Fitting a minibinder to the helical surface of an imelysin-like protein

A surface that mixes oily and charged side chains poses a double problem. A binder must cover the nonpolar parts closely enough to displace water, while leaving each charge either solvated or paired. The target here, an imelysin-like domain-containing protein from an Acidimicrobiia bacterium, presented such a surface, mostly on helices. Every structure and change in binding described below was predicted by a computational model, and none was observed in an experiment.

Target sequence: MTRRFIPIVIVLLVAAGCSGEAEDPTATYFEDAAVISTLYEASALTHFTDYRTALEGATAETGDRIFVEANQTLFAGLSDAFDTAVTGLSGLTPPDTAVSEHDAWVSAARALRDVFQDADGQLAQLTEAPAANTVVSGLPLADLQAAYRTACESVAALADGEPVATIACQPPGNGA

Starting binder, 67 residues: MEFESEYDAETKILTVKVDGKEKELHKDDLKYLSKASDENFIAIVSFYLNMGFGIFYNKDGEIVSEI

Predicted starting complex, target first:
């Protein structure tokens, strides 16, 4: 008696639910942004974990070479992680209320991608530890990371009240 | 994150000041960076702090500083 009623109603509600979900672009934007931010955080954490593992292999004789090689590998990985985030975020359509914050987030991610891509390219051409250390210490990261975090957090703040996953804006690595 | 740092090559202590608070990183106590040259150590710590990663480990794998 109840089985025949429930299957028919369930099928109709599923079709209507799919249509209704397609009509909520604001929630979809914040859900997709949360996924992209979380994937970036996980990717960056993996690259920093690999970086720490490489550093554990250092000795007094090999330390400078290992640090240079580990930084080059890390910068290539971080550039790829930011490029993936830029691609994902640029494919989204923010709601009108979030356009400025979204564009700032994409721009900050792109700038970080470009800095790490250039740093990787510079390290690939170097054979001397002092020159490589100058590249590492000269990266203009403080302002770029602050811009990324501020933009990410401003988008996350606009998601308040939406039934969506949390946008991840935290620094990706938990130490060296 | 805004920070300042000063390195004393004789003691191998890097003093880091963040938001007016000071922390000391003793290079020879660190798990990963103790074997780096002084210049490499300073560059990597600066890189970590500029990325927003203020966590450093001793040779037992314990956190000795969270900046």

The starting binder laid its first helix across the target's nonpolar residues, including F48, F67, F75 and L141, while a loop met the target's charged R52 and E56. Each mutant was made from the working design, meaning the best one so far, and compared with it.

The first mutant combined N40M and M51H in the binder's helix. N40 had rested on the target's F67, while M51 had packed against the target's F116, L141 and Q145, with a backbone hydrogen bond to Q145. In silico, the pair lowered affinity. The model could not place this mutant with confidence, so its contacts were unknown. A polar histidine may have suited the oily surroundings less than flexible methionine, but neither substitution was tested alone.

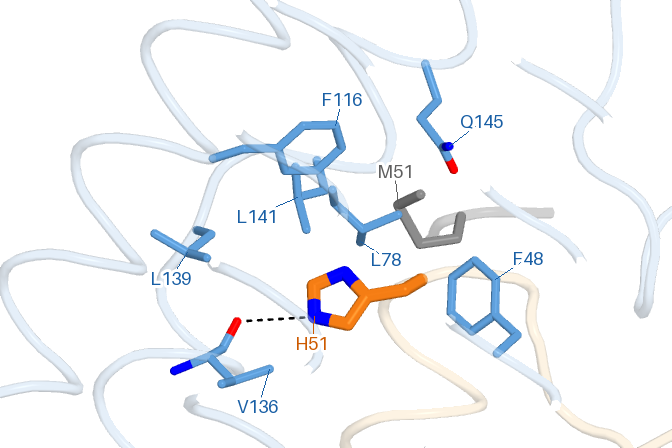
M51H near the target's F116, L141 and Q145, with the old side chain in gray, the new one in orange and target residues in blue. Dashes in these pictures mark polar contacts in a single prediction; the discussion ignores those that don't recur across predictions.

Next came Y32H with F47I. The binder's loop residue Y32 had lain against the target's R52, E56 and A176, and its helical F47 among the target's F48, L74, F75, F116, V136 and L141. This mutant's predicted grip was looser than before. Again no reliable binding arrangement emerged. Isoleucine branches close to the backbone and may have fitted the helix or pocket poorly, although the histidine could equally have been responsible.

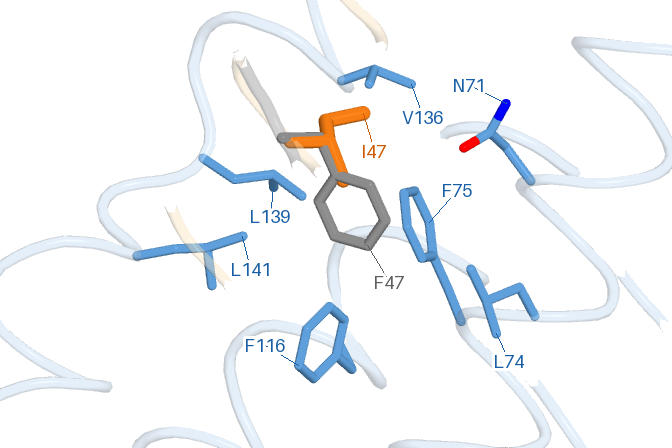
F47I, laid onto the earlier design's pose, near the target's L74, F75, F116 and L141.

Y32N was then paired with I44P, replacing the same tyrosine and a helical isoleucine that touched the target's F67. The computed result was a regression from the working design, with no dependable placement on the target. Proline lacks the amide hydrogen that a helix needs, making it a plausible cause, but its effect could not be separated from that of Y32N.

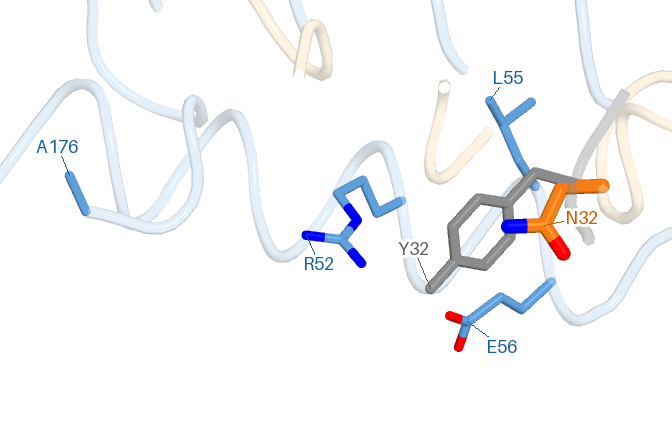
Y32N beside the target's R52, L55, E56 and A176.

A36F changed a binder loop alanine that had made no lasting contact with the target. Relative to the working design, it was predicted to favor complex formation by a wide margin. The new ring packed against the target's L55, A58, G63 and F67, and the binder's E39 gained a backbone hydrogen bond to the target's N133. Phenylalanine probably covered a nonpolar patch that alanine was too short to reach. This mutant became the working design.

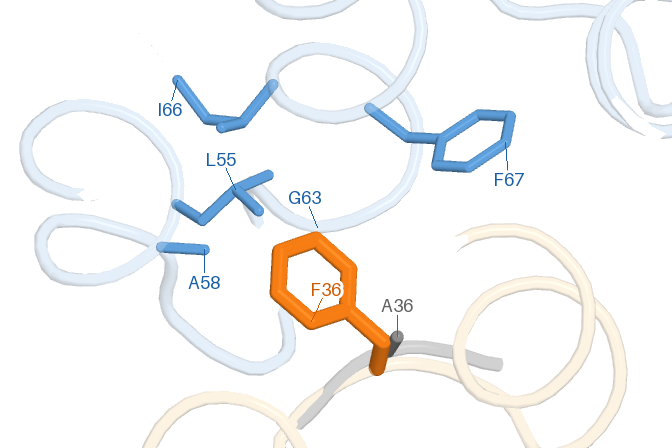
A36F among the target's L55, A58, G63, I66 and F67.

N40V replaced a helical asparagine that now hydrogen-bonded to the target's D64 and N133 as well as touching F67. With valine in place, the modelled binder held the target about equally well. The packing on F67 survived, but those hydrogen bonds did not. They may have been worth little, since exposed polar groups can bond to water instead. N40 was retained.

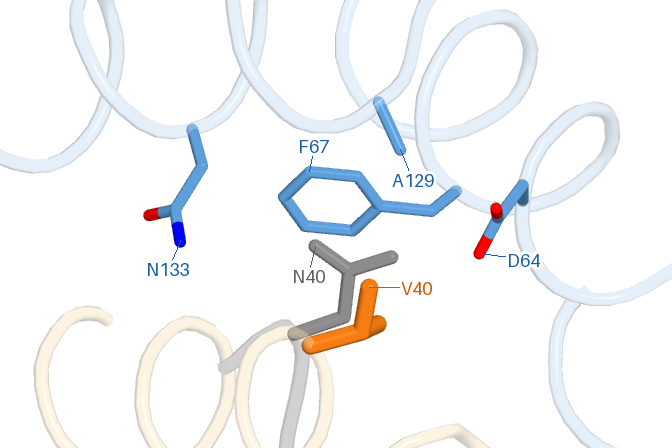
N40V near the target's D64, F67 and N133.

The next mutant carried E39W and F47W. The binder's E39 had made its backbone hydrogen bond to the target's N133, and F47 had sat in the pocket lined by the target's F48, L74, F75, F116 and L141. This variant was expected to bind less avidly than the working design. W39 kept the bond and packed on N133, and W47 additionally reached the target's L78, but the binder's M51 lost the target's F116 and L141. The larger ring may have crowded its neighbor, though E39W could also have contributed. Both were discarded.

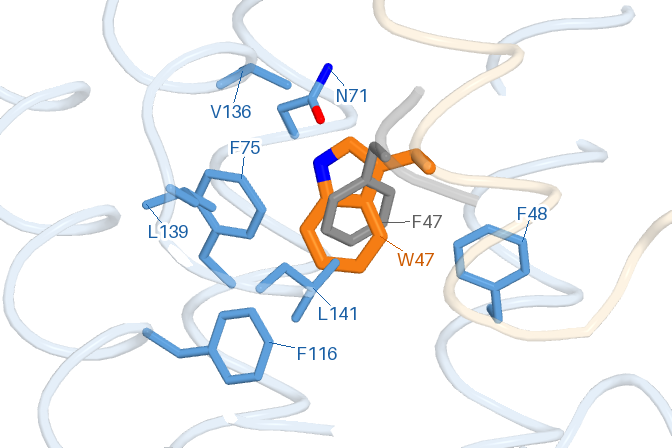
F47W near the target's F48, F75, F116 and L141.

N50H altered a binder helix position that leaned on the target's L141. In silico, it left affinity essentially unaltered. Histidine touched both L141 and A142 of the target, but apparently the extra contact added little, and asparagine stayed.

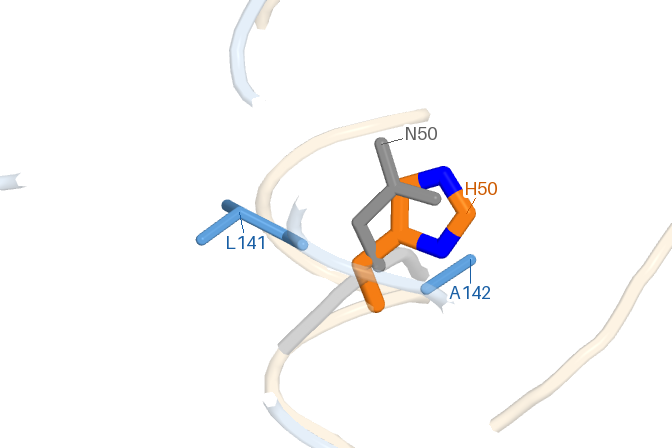
N50H beside the target's L141 and A142.

I44Y put an aromatic ring where the binder's isoleucine had packed on the target's L55 and F67. The mutant's computed grip was far looser than before. With no trustworthy model of the complex, contacts could not explain the loss. Tyrosine may simply have been too long and polar for the space, and I44 was kept.

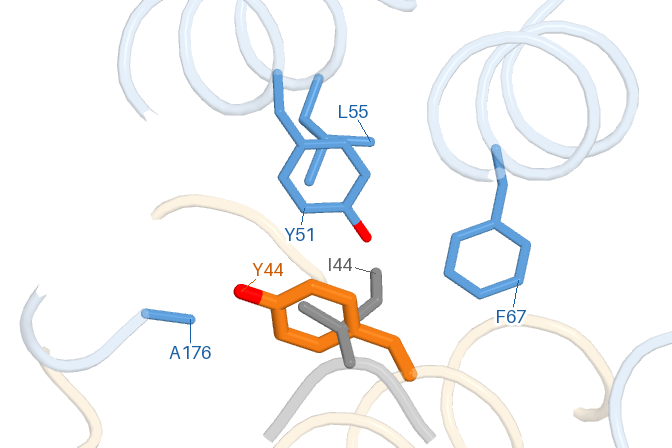
I44Y near the target's Y51, L55 and F67.

F47Y added a single hydroxyl to the binder ring that sat among the target's F48, L74, F75, F116 and L141. The prediction was a severe regression from the working design, and the mutant's position on the target was uncertain. A hydroxyl in so oily a pocket would probably give up its water without finding a partner, and it would also lengthen the side chain. The substitution was dropped.

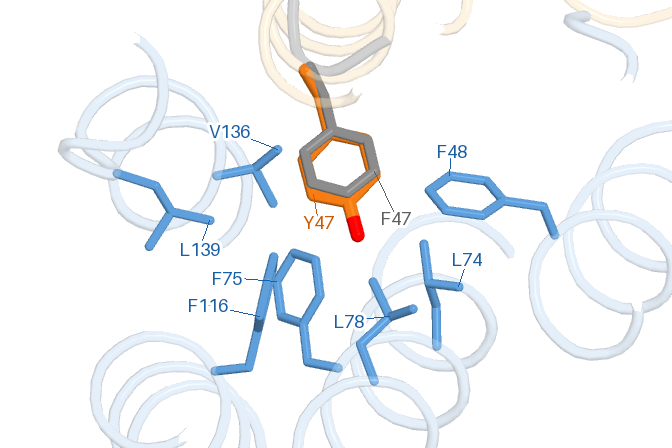
F47Y, laid onto the earlier design's pose, among the target's F48, L74, F75 and F116.

E2K and Y32E were made together in the binder's loops. E2 had lain near the like-charged D143 of the target, while Y32 had packed on the target's R52, L55, E56 and A176 and hydrogen-bonded to the A176 backbone. Relative to the working design, the pair seemed in the model to favor complex formation. K2 made no persistent contact, E32 formed a salt bridge with the target's R52, and the binder's K31 regained one with the target's E56. Relief of repulsion, better charge pairing, or both could have helped. Both substitutions entered the working design.

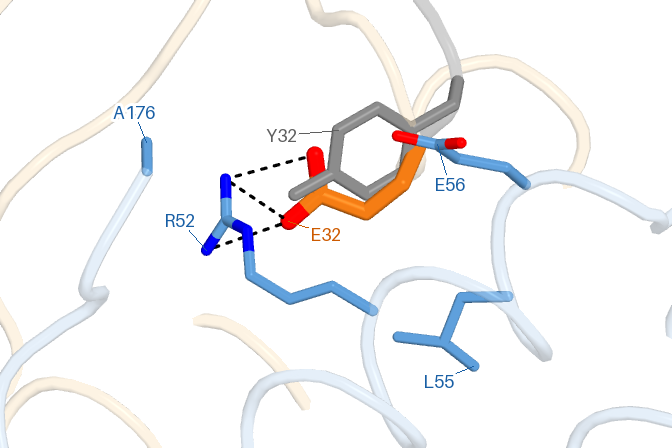
Y32E beside the target's R52, L55 and E56.

N50S shortened the binder side chain that now rested on the target's L141 and A142. With serine there, predicted binding was about the same. Both contacts persisted, suggesting that they did not require the asparagine amide. The working design was unchanged.

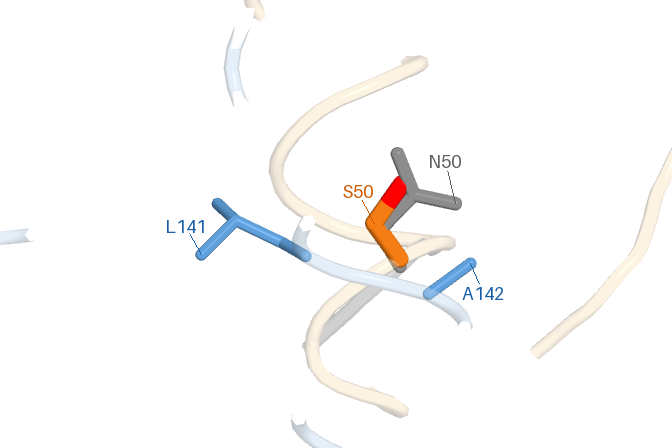
N50S beside the target's L141 and A142.

E32Y restored the binder's tyrosine in place of the glutamate that paired with the target's R52 and touched L55 and E56. This variant was expected to bind about as well as the working design. Tyrosine lost the salt bridge but packed on the target's R52, L55, E56 and A176, and the binder's K2 paired with the target's D143. Because K2 remained, this reversal was informative: it suggested that E2K had supplied much of the earlier gain, and that packing could stand in for charge pairing at position 32. E32 stayed.

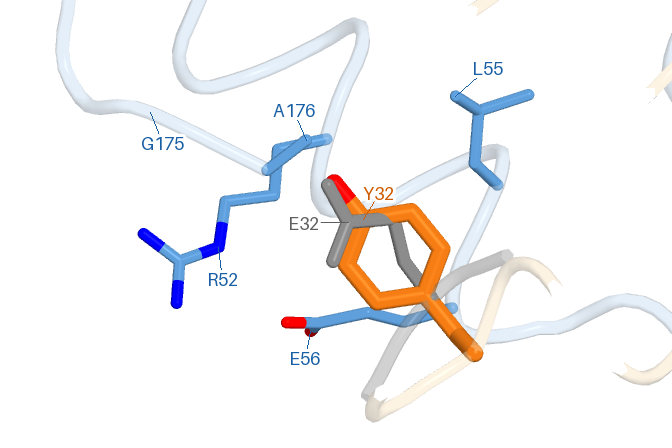
E32Y near the target's R52, L55, E56 and A176.

N50A removed the binder's amide beside the target's L141 and A142. In silico, affinity was again unaltered. Even alanine touched both residues. Since histidine, serine and alanine all matched asparagine, this position probably contributed little through its side chain, and N50 remained.

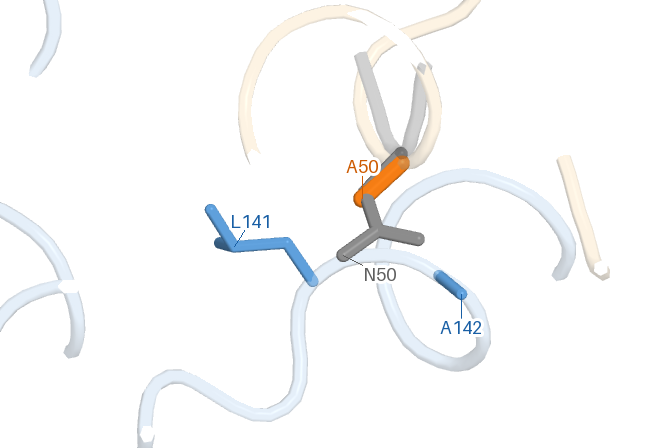
N50A beside the target's L141 and A142.

F47L exchanged the binder's ring, still surrounded by the target's F48, L74, F75, F116 and L141, for a smaller aliphatic group. The mutant's predicted grip was tighter than before. Leucine touched only the target's Y51 and F75, while the binder's F53 gained packing on the target's A44 and P171 and a backbone hydrogen bond to R52. Leucine's own contacts did not explain the gain, but a smaller group may have let the binder settle more comfortably. That reading fitted the poorer tyrosine and tryptophan mutants, while the isoleucine mutant had differed in branching and carried a second substitution. F47L joined the working design.

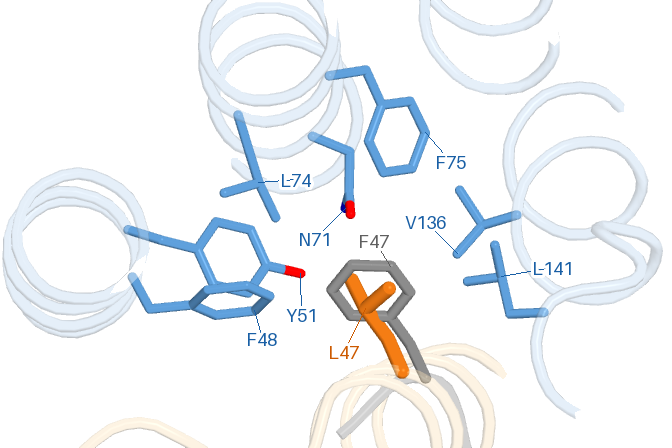
F47L near the target's F48, Y51, L74 and F75.

E32K reversed the charge of the binder glutamate that paired with the target's R52 and packed on L55 and E56. The calculation showed a steep regression from the working design. Lysine formed a salt bridge with the target's E56 but lay close to the positive R52, and the binder's K31 lost its own bridge to E56. The new charge probably both repelled R52 and competed with K31, problems that neither glutamate nor tyrosine posed. It was not kept.

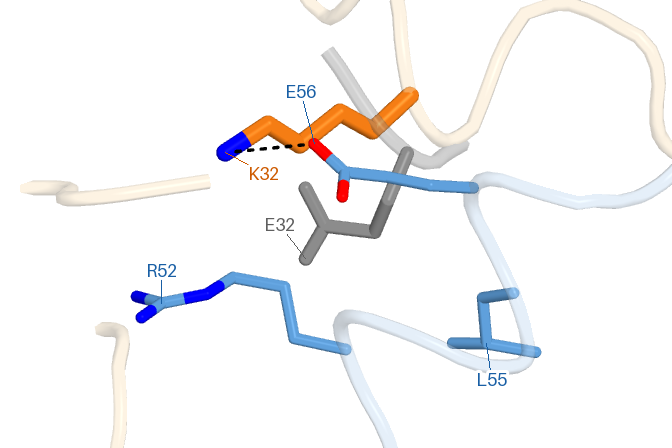
E32K beside the target's R52, L55 and E56.

E32R was combined with Y57W. The binder's E32 had been paired with the target's R52, and Y57, on a binder strand, had packed against the same arginine. Relative to the working design, the pair was predicted to disfavor complex formation. Like lysine, R32 sat near the target's R52 and took over E56 from the binder's K31. W57 left R52 and made a backbone hydrogen bond with the target's G175. The same charge conflict was a likely cause, though the tryptophan's share was unknown, and neither was adopted.

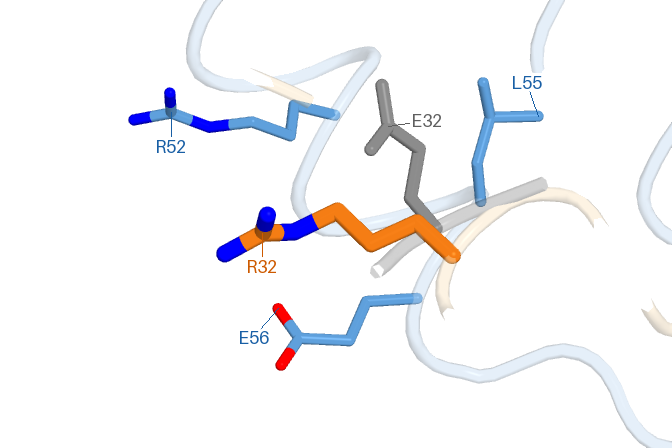
E32R beside the target's R52, L55 and E56.

F36T and Y48W were then made together. The binder's F36 had covered the target's L55, A58, G63, I66 and F67, and its helical Y48 had packed on the target's F48, Y51 and R52. With both in place, the modelled binder held the target far more weakly. W48 kept the same partners, whereas T36 only grazed the target's G63, D64 and F67. Uncovering that patch was the likelier cause, in keeping with the A36F result, although Y48W was never tested alone. Both were rejected.

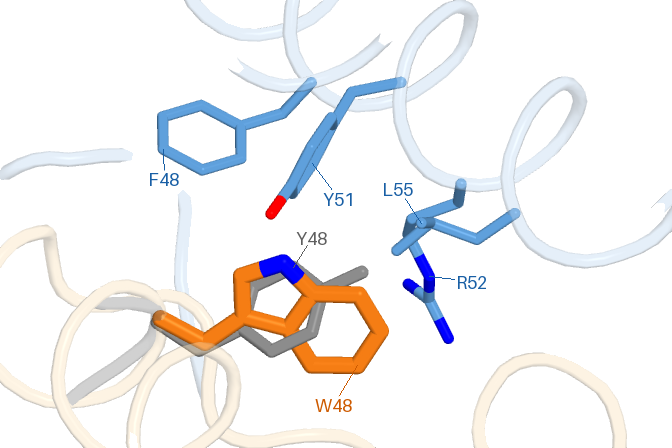
Y48W near the target's F48, Y51, R52 and L55.

The best design overall was therefore the one reached with F47L, carrying E2K, Y32E, A36F and F47L. It was predicted to bind far better than the starting binder, with a confidently modelled interface.

Final binder: MKFESEYDAETKILTVKVDGKEKELHKDDLKELSKFSDENFIAIVSLYLNMGFGIFYNKDGEIVSEI

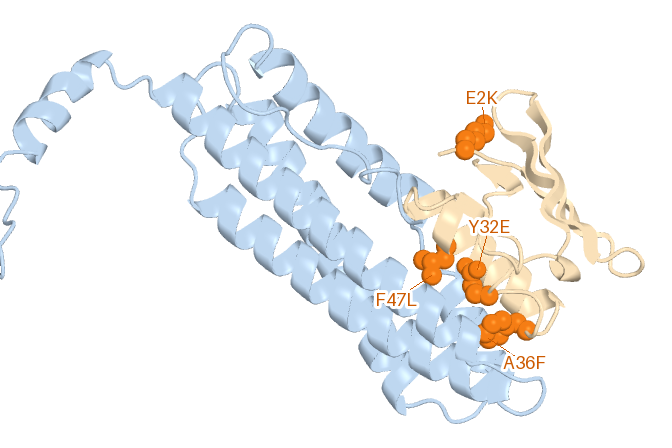
The final complex, with the target in pale blue, the binder in pale orange and the side chains that differ from the start as orange spheres.

For this target, the predictions favored a binder with a nonpolar core sized to fit. Phenylalanine at binder position 36, covering the target's patch around L55 and F67, gave the largest gain. Leucine was preferred at 47, and isoleucine at 44 was far better than tyrosine. The binder's Y48, M51 and F53 completed the packing around the target's F48, although their individual contributions were not isolated.

Around that core, the predictions favored lysine over glutamate at binder position 2, near the target's D143, and either glutamate or tyrosine at 32, leaving the binder's K31 free to pair with the target's E56. Position 50 accepted every side chain tried, and 40 accepted valine. They argued against a positive charge at 32, a small residue at 36, tyrosine at 44 or 47 and, less certainly, tryptophan at 47 or proline within the helix.